# Recognizing a mixed surface on a DUF1488 protein

A protein surface that mixes carboxylates, amides and small nonpolar patches poses a problem of compensation: a partner must cover the nonpolar atoms while replacing the hydrogen bonds that polar groups make with water. Here that surface belongs to a DUF1488 domain-containing protein from Gammaproteobacteria, and the partner is a helical minibinder of 92 residues.

Target sequence: MNITFTGNYVINPTTFGINFEANVDGSRFVCMVSTEALQDIDPSNAQDSAEQQFIANQAAFEAIAETKIRAGATSPIAINSSDVCA

Starting binder: SRVLKEVIKEIERVAKEAENLSQKEVIGRLGKLKMRVLKVAKESGLEEPLAPKLAVVRFFQELAIKDEKYIDEFISALKDYAEGALKLVESQ

The predicted pose of the binder on its target:
């Protein structure tokens, strides 16, 4: 399984979290980070914007998404607070 | 649980020191303590019975992020969550 992260992301206009893109064996996956997960990955940054929170922790969110994808999760991949506490 | 007892002591320390810390520092420390309780709850299979207390924590956390006057309520909710978790872990 070949997983790459393109660096593309957007603010989700409904949730105000962050959606970021992965390529999984040539297929596009969407990874959805909740506002809670953005705050909880590093609570010292809780007053920063969602974009600032994502950029500061992008590698960590990508690692979580990779773990879920390798475990068989399909697009869209949800990343919530319980995913960032371990 | 030793972890939860340490967390409760740290919440009390933050409560004593809050007047001398910035909003950002208090929120950051309380947020990290919340994540330690959440980790124990997850590992112990206790997320469901603790969900009401966690919801109260999240409500006051969001208010305190926006306005420091809610820091005391955030502290109180977090302490209640941690103590609730400790009680449940010790009853297993």
């Amino acid at each position: 399984m070949n997983i790459t992260f393109t660096g593309n992301y957007v603010i989700n206009p409904t949730t105000f979290g962050i959606n970021f893109e992965a390529n999984v064996d040539g297929s596009r996956f969407v990874c959805m980070v909740s506002t809670e997960a953005l705050q909880d990955i590093d609570p010292s940054n809780a007053q920063d914007s969602a974009e600032q929170q994502f950029i500061a922790n992008q590698a960590a969110f990508e690692a979580i998404a990779e773990t879920k994808i390798r475990a068989g999760a399909t697009s869209p991949i949800a990343i919530n607070s319980s995913d960032v506490c371990a | 649980s030793r972890v939860l007892k340490e967390v409760i002591k740290e919440i009390e320390r933050v409560a004593k020191e809050a007047e001398n810390l910035s909003q950002k520092e208090v929120i950051g420390r309380l947020g990290k303590l919340k994540m330690r309780v959440l980790k124990v709850a997850k590992e112990s299979g206790l997320e469901e019975p603790l969900a009401p207390k966690l919801a109260v924590v999240r409500f006051f956390q969001e208010l305190a992020i926006k306005d420091e006057k809610y820091i005391d309520e955030f502290i109180s909710a977090l302490k209640d969550y941690a103590e609730g978790a400790l009680k449940l872990v010790e009853s297993q």

All structures and outcomes here are computational predictions, assessed at the interface rather than measured.

On helix 2 of the starting binder, K32 rests on target P43, K34 forms a salt bridge with target D40, and M35 covers target D40, V84 and C85. Binder L38 and K39 also meet C85, while K42 hydrogen-bonds to the backbone of target S82. On helix 3, E62 hydrogen-bonds to target Q39, and I65 lies against target A46 and Q47, bonding to the latter through its backbone. This binder is the first lead, and each design is built on the current lead.

## G31F

The binder with G31F is predicted to be a far weaker hit than the starting design. Binder G31, on helix 2, only grazes target P43, and with phenylalanine there the model finds no reliable placement. Glycine probably permits a close approach that a ring obstructs.

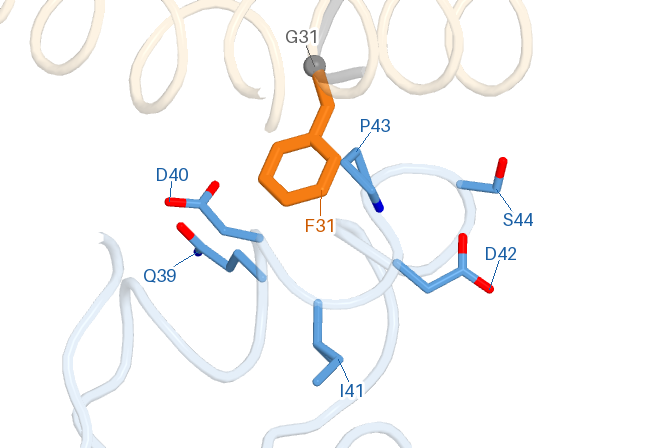
G31F laid onto the earlier pose, with the old residue gray, the new one orange and target residues Q39 to S44 blue. Only one of the repeated predictions is pictured each time, with dashes for its possible hydrogen bonds; a bond that most other predictions lack is treated as absent in the text.

## Q61R

After Q61R, the modelled interface is more stable. Binder Q61, on helix 3, scarcely reaches target D40, whereas arginine forms a salt bridge with it and both packs against and hydrogen-bonds to target Q39. The longer, positive side chain appears well matched to this acidic patch. Binder K34 also gains a salt bridge to target E36, L38 meets target S81, and R58 bonds to target T35. This design becomes the current lead.

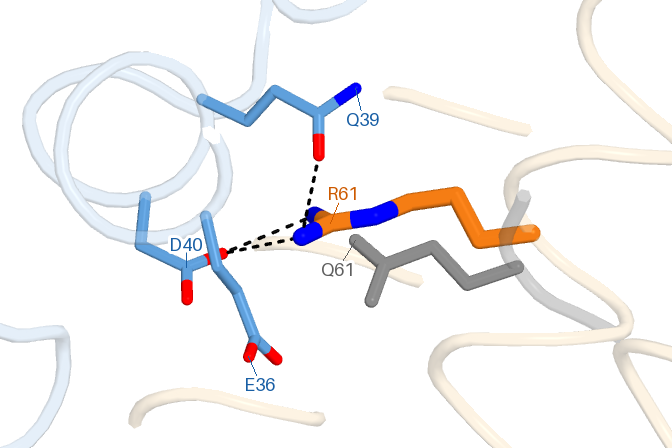
Q61R beside target E36, Q39 and D40.

## L38K, K39S and I65P

Together, L38K, K39S and I65P seem to hurt predicted binding severely. The binder shifts, and position 38 trades packing on target S81, S82 and C85 for salt bridges to E36 and D40 and a hydrogen bond to S81. Binder S39 loses a marginal touch on C85, and P65 meets target D48 instead of A46 and Q47. Despite some new packing elsewhere, binder K32, M35 and K42 release target P43, V84 and S82, respectively. Proline may distort helix 3, but its share is not isolated.

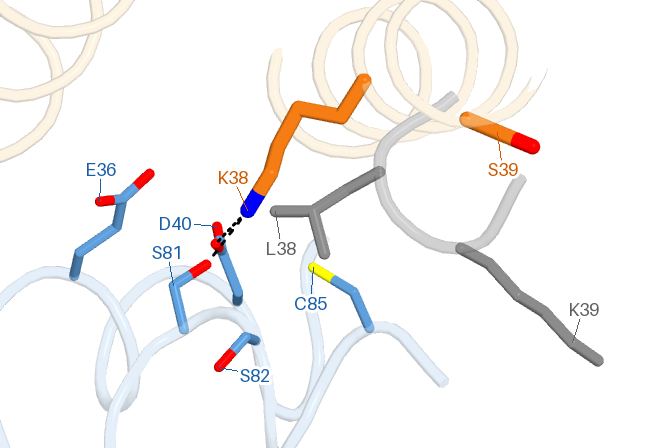
L38K and K39S with target E36, D40, S81, S82 and C85.

## Q23H, L38K and P49E

The binder carrying Q23H, L38K and P49E is a weaker predicted hit than the current lead. Binder H23 turns a faint contact with target Q47 into a hydrogen bond, K38 keeps leucine's packing partners, and position 49 stays off the target. Other hydrogen bonds appear, to target N45 and S82, but binder R61 lets go of target Q39 and R58 of target T35. Those losses may outweigh the gains.

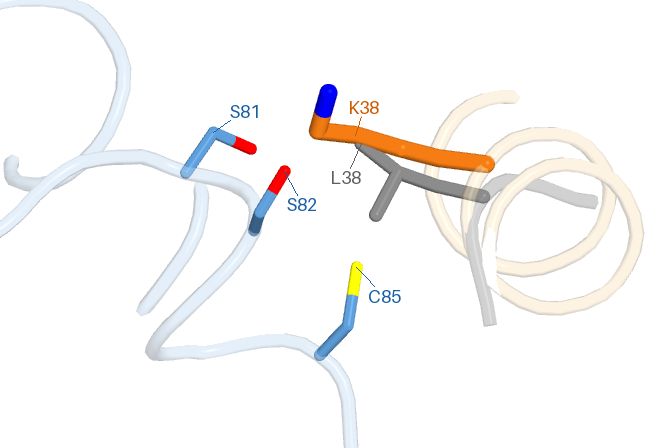
L38K against target S81, S82 and C85.

## M35V

With M35V, the computed interface is about as stable as before. Valine retains methionine's contacts with target D40 and C85 but does not reach V84. Binder K34 adds packing against target E36 and D40, while L38 leaves target S82. A shorter hydrophobic side chain seems adequate, though the current lead keeps methionine.

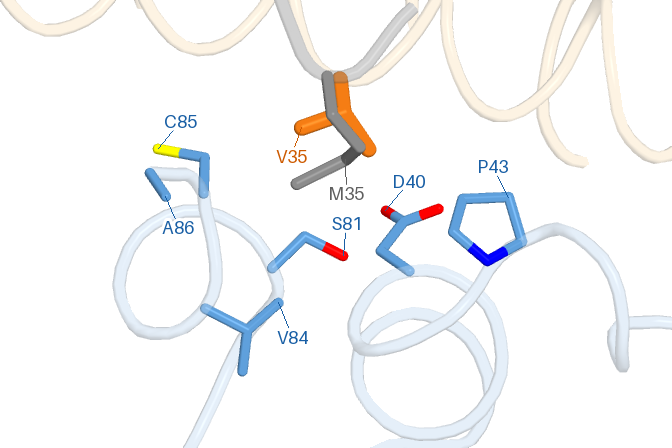
M35V among target residues including D40, V84 and C85.

## K42H, R58H and I65S

The combination of K42H, R58H and I65S is expected to hurt binding greatly. In the current lead, binder K42 bonds to target S82, R58 engages target T35 and E36, and I65 covers target A46 and Q47. The variant cannot be placed with confidence, perhaps because several separate supports weaken at once.

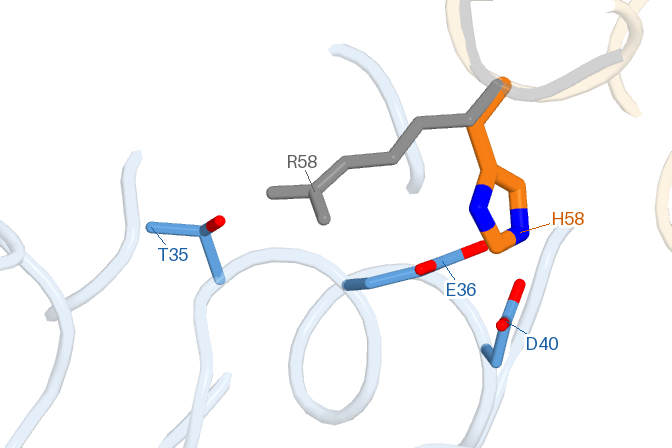
R58H superimposed on the earlier pose, near target T35, E36 and D40.

## I65Y

I65Y yields a far weaker predicted hit. Isoleucine's packing against target A46 and Q47 gives way to a tyrosine that merely brushes Q47 and D48. Binder K34 and R61 lose their salt bridges to target E36 and D40, respectively, and R58 loses its bond to target T35. The bulky ring apparently disturbs the fit well beyond its own position.

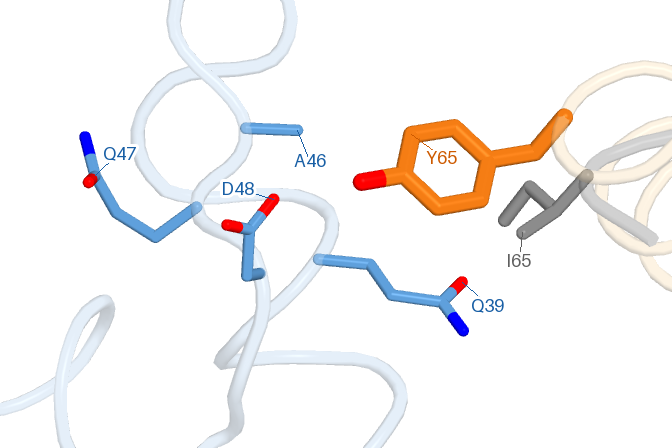
I65Y with target Q39, A46, Q47 and D48.

## M35D

After M35D, the interface is predicted to be far less stable, and no trustworthy pose emerges. Binder M35 lies against target D40, V84 and C85. Aspartate would bury a negative charge beside another carboxylate and nonpolar atoms, a likely reason why it fares so differently from valine.

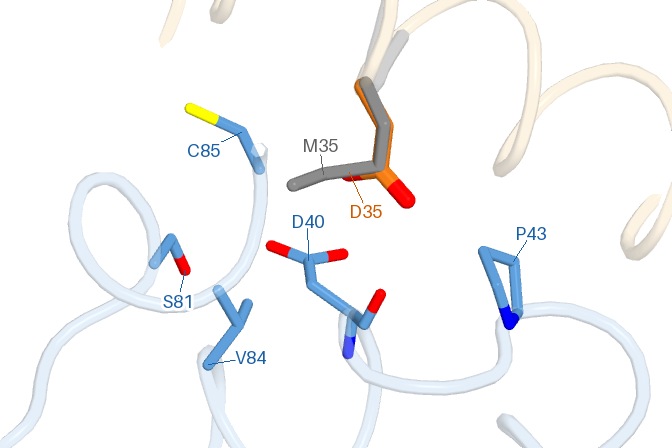
M35D overlaid on the earlier pose, near target D40, V84 and C85.

## Q23R, K34R and L38T

Q23R, K34R and L38T jointly seem to hurt modelled binding. The binder adopts another pose, in which none of the new residues holds the target. Position 23 loses its light touch on target Q47, position 34 its salt bridges to E36 and D40, and position 38 its packing around S81. Conserving the charge at 34 does not preserve the arrangement in this combination.

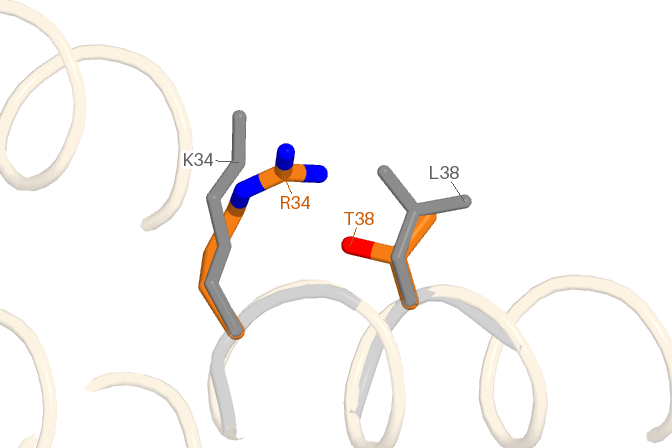
L38T and K34R, with the old binder laid onto the new pose and no target residue close enough to draw.

## K24Y, K34Y and R61K

The binder with K24Y, K34Y and R61K is computed to be a far weaker hit, with no dependable pose. Binder K24 only skims target S44 and Q47, but K34 and R61 both pair with target D40. Tyrosine removes the charge at 34, and lysine offers less versatile hydrogen bonding than arginine, so a poorer grip on the acidic patch is plausible.

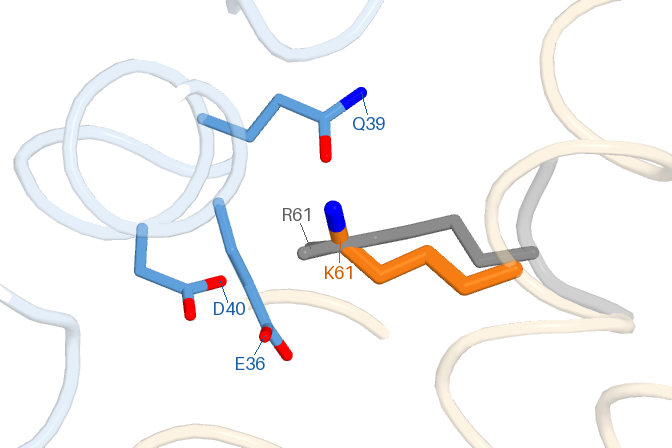
R61K placed on the earlier pose beside target E36, Q39 and D40.

## A18K, P49E and S76D

After A18K, P49E and S76D, the predicted interface is far more stable. These binder positions, on helices 1, 3 and 4, make no lasting target contact before or after, and L38 even loses its packing on target S82. The contacts do not explain the gain. Replacing proline might steady helix 3, but P49E also occurs in an earlier, weaker design and cannot be credited alone. All three mutations pass into the current lead.

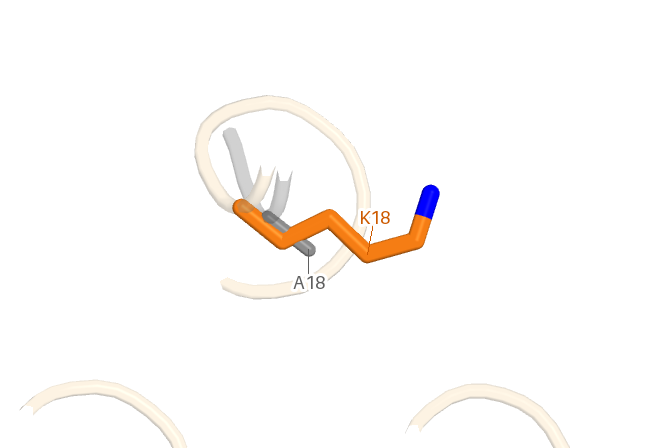
A18K, with no target residue near enough to show.

## S91A

S91A seems not to matter for predicted binding. Neither serine nor alanine at this helix 4 position engages the target, and the current lead retains serine.

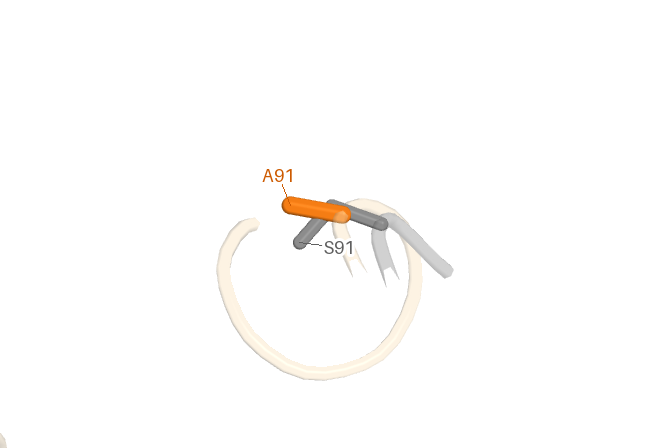
S91A, with no target residue within drawing range.

## R61H

R61H gives a far weaker predicted hit than the current lead. Arginine's links to target Q39 and D40 vanish, and the binder settles differently, with histidine making no stable contact. Shorter and mostly neutral, histidine probably lacks the necessary reach and charge.

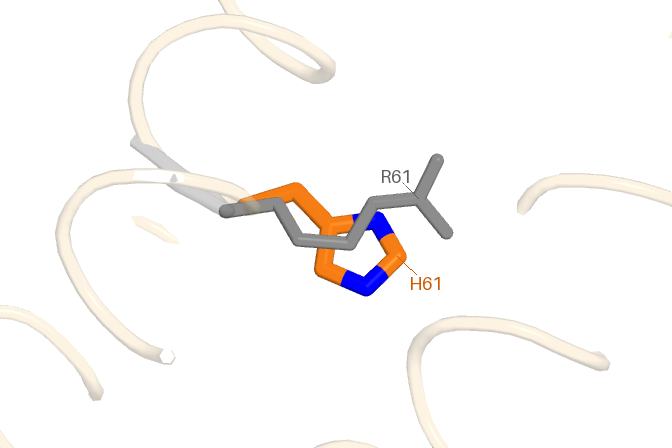
R61H, with the old binder overlaid on the new pose and no target residue nearby.

## I65F

With I65F, the modelled interface is far less stable. Phenylalanine keeps isoleucine's partners, target A46 and Q47, and adds Q39, while binder K24 gains a hydrogen bond to target N45. These contacts do not account for the decline, although the tyrosine result also suggests that aromatic rings fit poorly here.

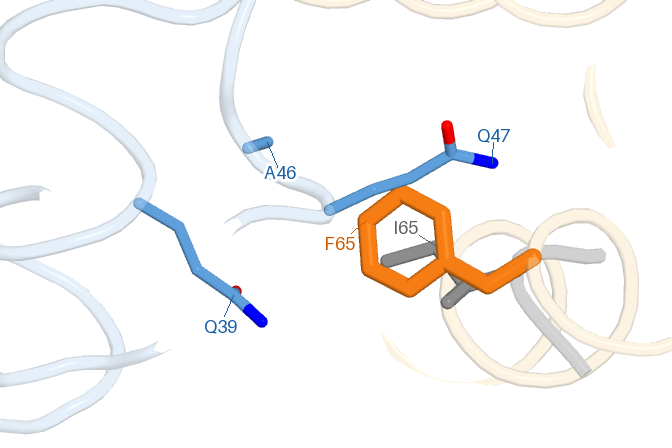
I65F against target Q39, A46 and Q47.

## K42N

K42N appears to hurt computed binding sharply. Lysine donates a hydrogen bond to the backbone of target S82, whereas asparagine hardly reaches S82 or C85. It may be too short, and it lacks the positive charge that suits carbonyls near the end of a helix.

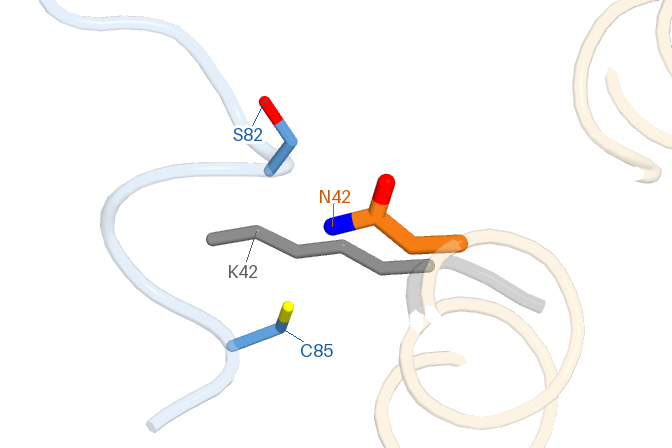
K42N near target S82 and C85.

## K32F, L38V and R61E

The binder with K32F, L38V and R61E is expected to be a far weaker hit. Its pose changes, and position 32 leaves target P43, position 38 leaves target S81, and position 61 leaves target Q39 and D40. Repulsion between the new glutamate and D40 is plausible, though the other mutations may contribute.

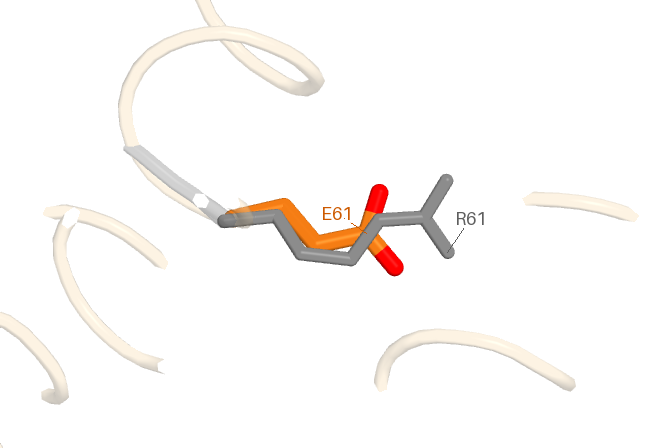
R61E, with the old binder superimposed on the new pose and no target residue in range.

## K42W

After K42W, the interface is predicted to be much less stable. Tryptophan leans on target S82 without lysine's backbone hydrogen bond, and binder K39 loses the packing and backbone bond it makes with target A86 in the current lead. New contacts from binder L38 to S82 and from I65 to target Q47 apparently cannot compensate.

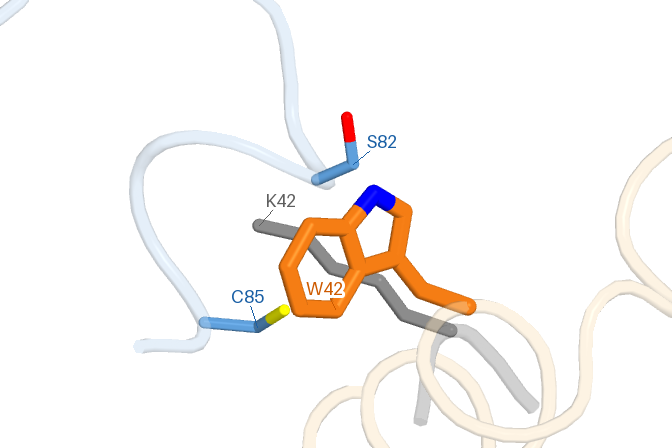
K42W beside target S82 and C85.

## G28D, K42S and E62I

G28D, K42S and E62I together seem very harmful to predicted binding, leaving no credible pose. They put a charge where binder G28 skirts target P43 and S44, shorten the side chain that reaches target S82, and remove the group that bonds to target Q39. Any of these could contribute.

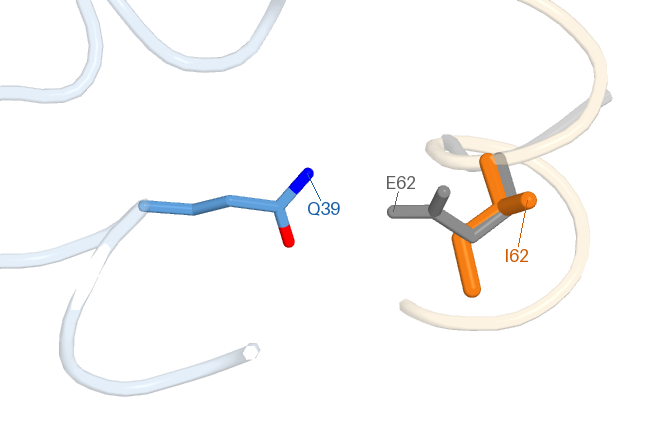
E62I laid onto the earlier pose beside target Q39.

## K66A

The binder with K66A is a stronger predicted hit than the current lead. Neither residue at this helix 3 position holds a steady contact with the target, so the contacts offer no explanation. Alanine's strong preference for helices might steady the segment carrying binder R61, E62 and I65. The mutation is kept.

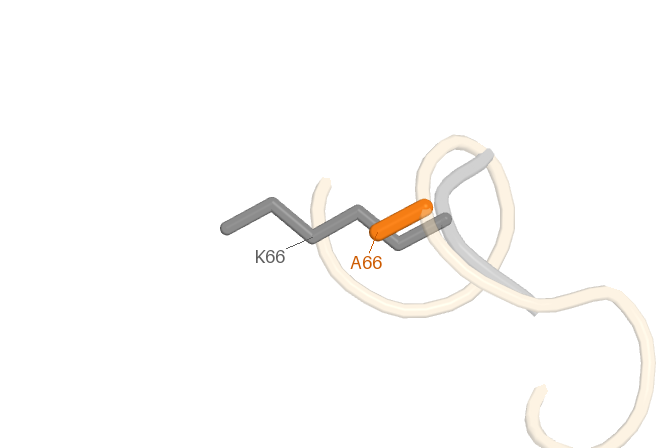
K66A, with no target residue close enough to appear.

## The resulting binder

The best design carries A18K, P49E, Q61R, K66A and S76D. Its interface is confidently modelled, and it is predicted to bind far better than the starting design.

Final sequence: SRVLKEVIKEIERVAKEKENLSQKEVIGRLGKLKMRVLKVAKESGLEEELAPKLAVVRFFRELAIADEKYIDEFIDALKDYAEGALKLVESQ

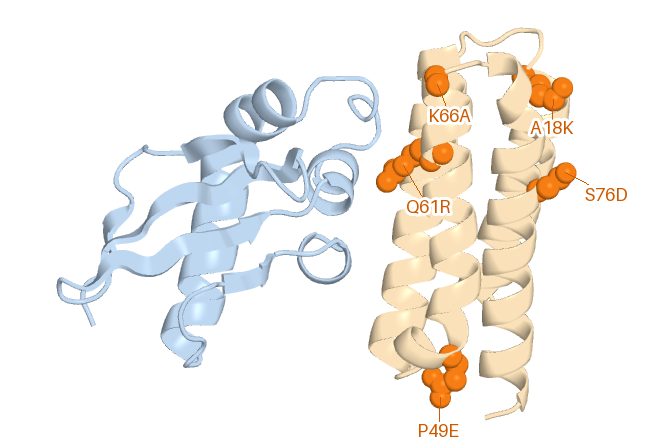
The final complex, with the target pale blue, the binder pale orange and side chains that differ from the start as orange spheres.

## What this target asks of a binder

The predictions favor long, positive side chains facing target E36 and D40, supplied by binder K34 and R61, with R61 and E62 also bonding to target Q39. They favor lysine at binder position 42 to reach the backbone of target S82. Among these polar contacts sits nonpolar packing: methionine or valine at 35 and leucine at 38 near target C85, and isoleucine at 65 against target A46 and Q47. Binder K32, K39 and R58 complete the surface at target P43, A86 and E36, respectively.

The models disfavor a bulky ring at binder position 31, aspartate at 35, asparagine or tryptophan at 42, histidine at 61 and aromatics at 65. Added contacts alone do not ensure better predicted binding. The predictions instead favor preserving this interface while varying positions that make no steady target contact, as with K66A and the combination of A18K, P49E and S76D.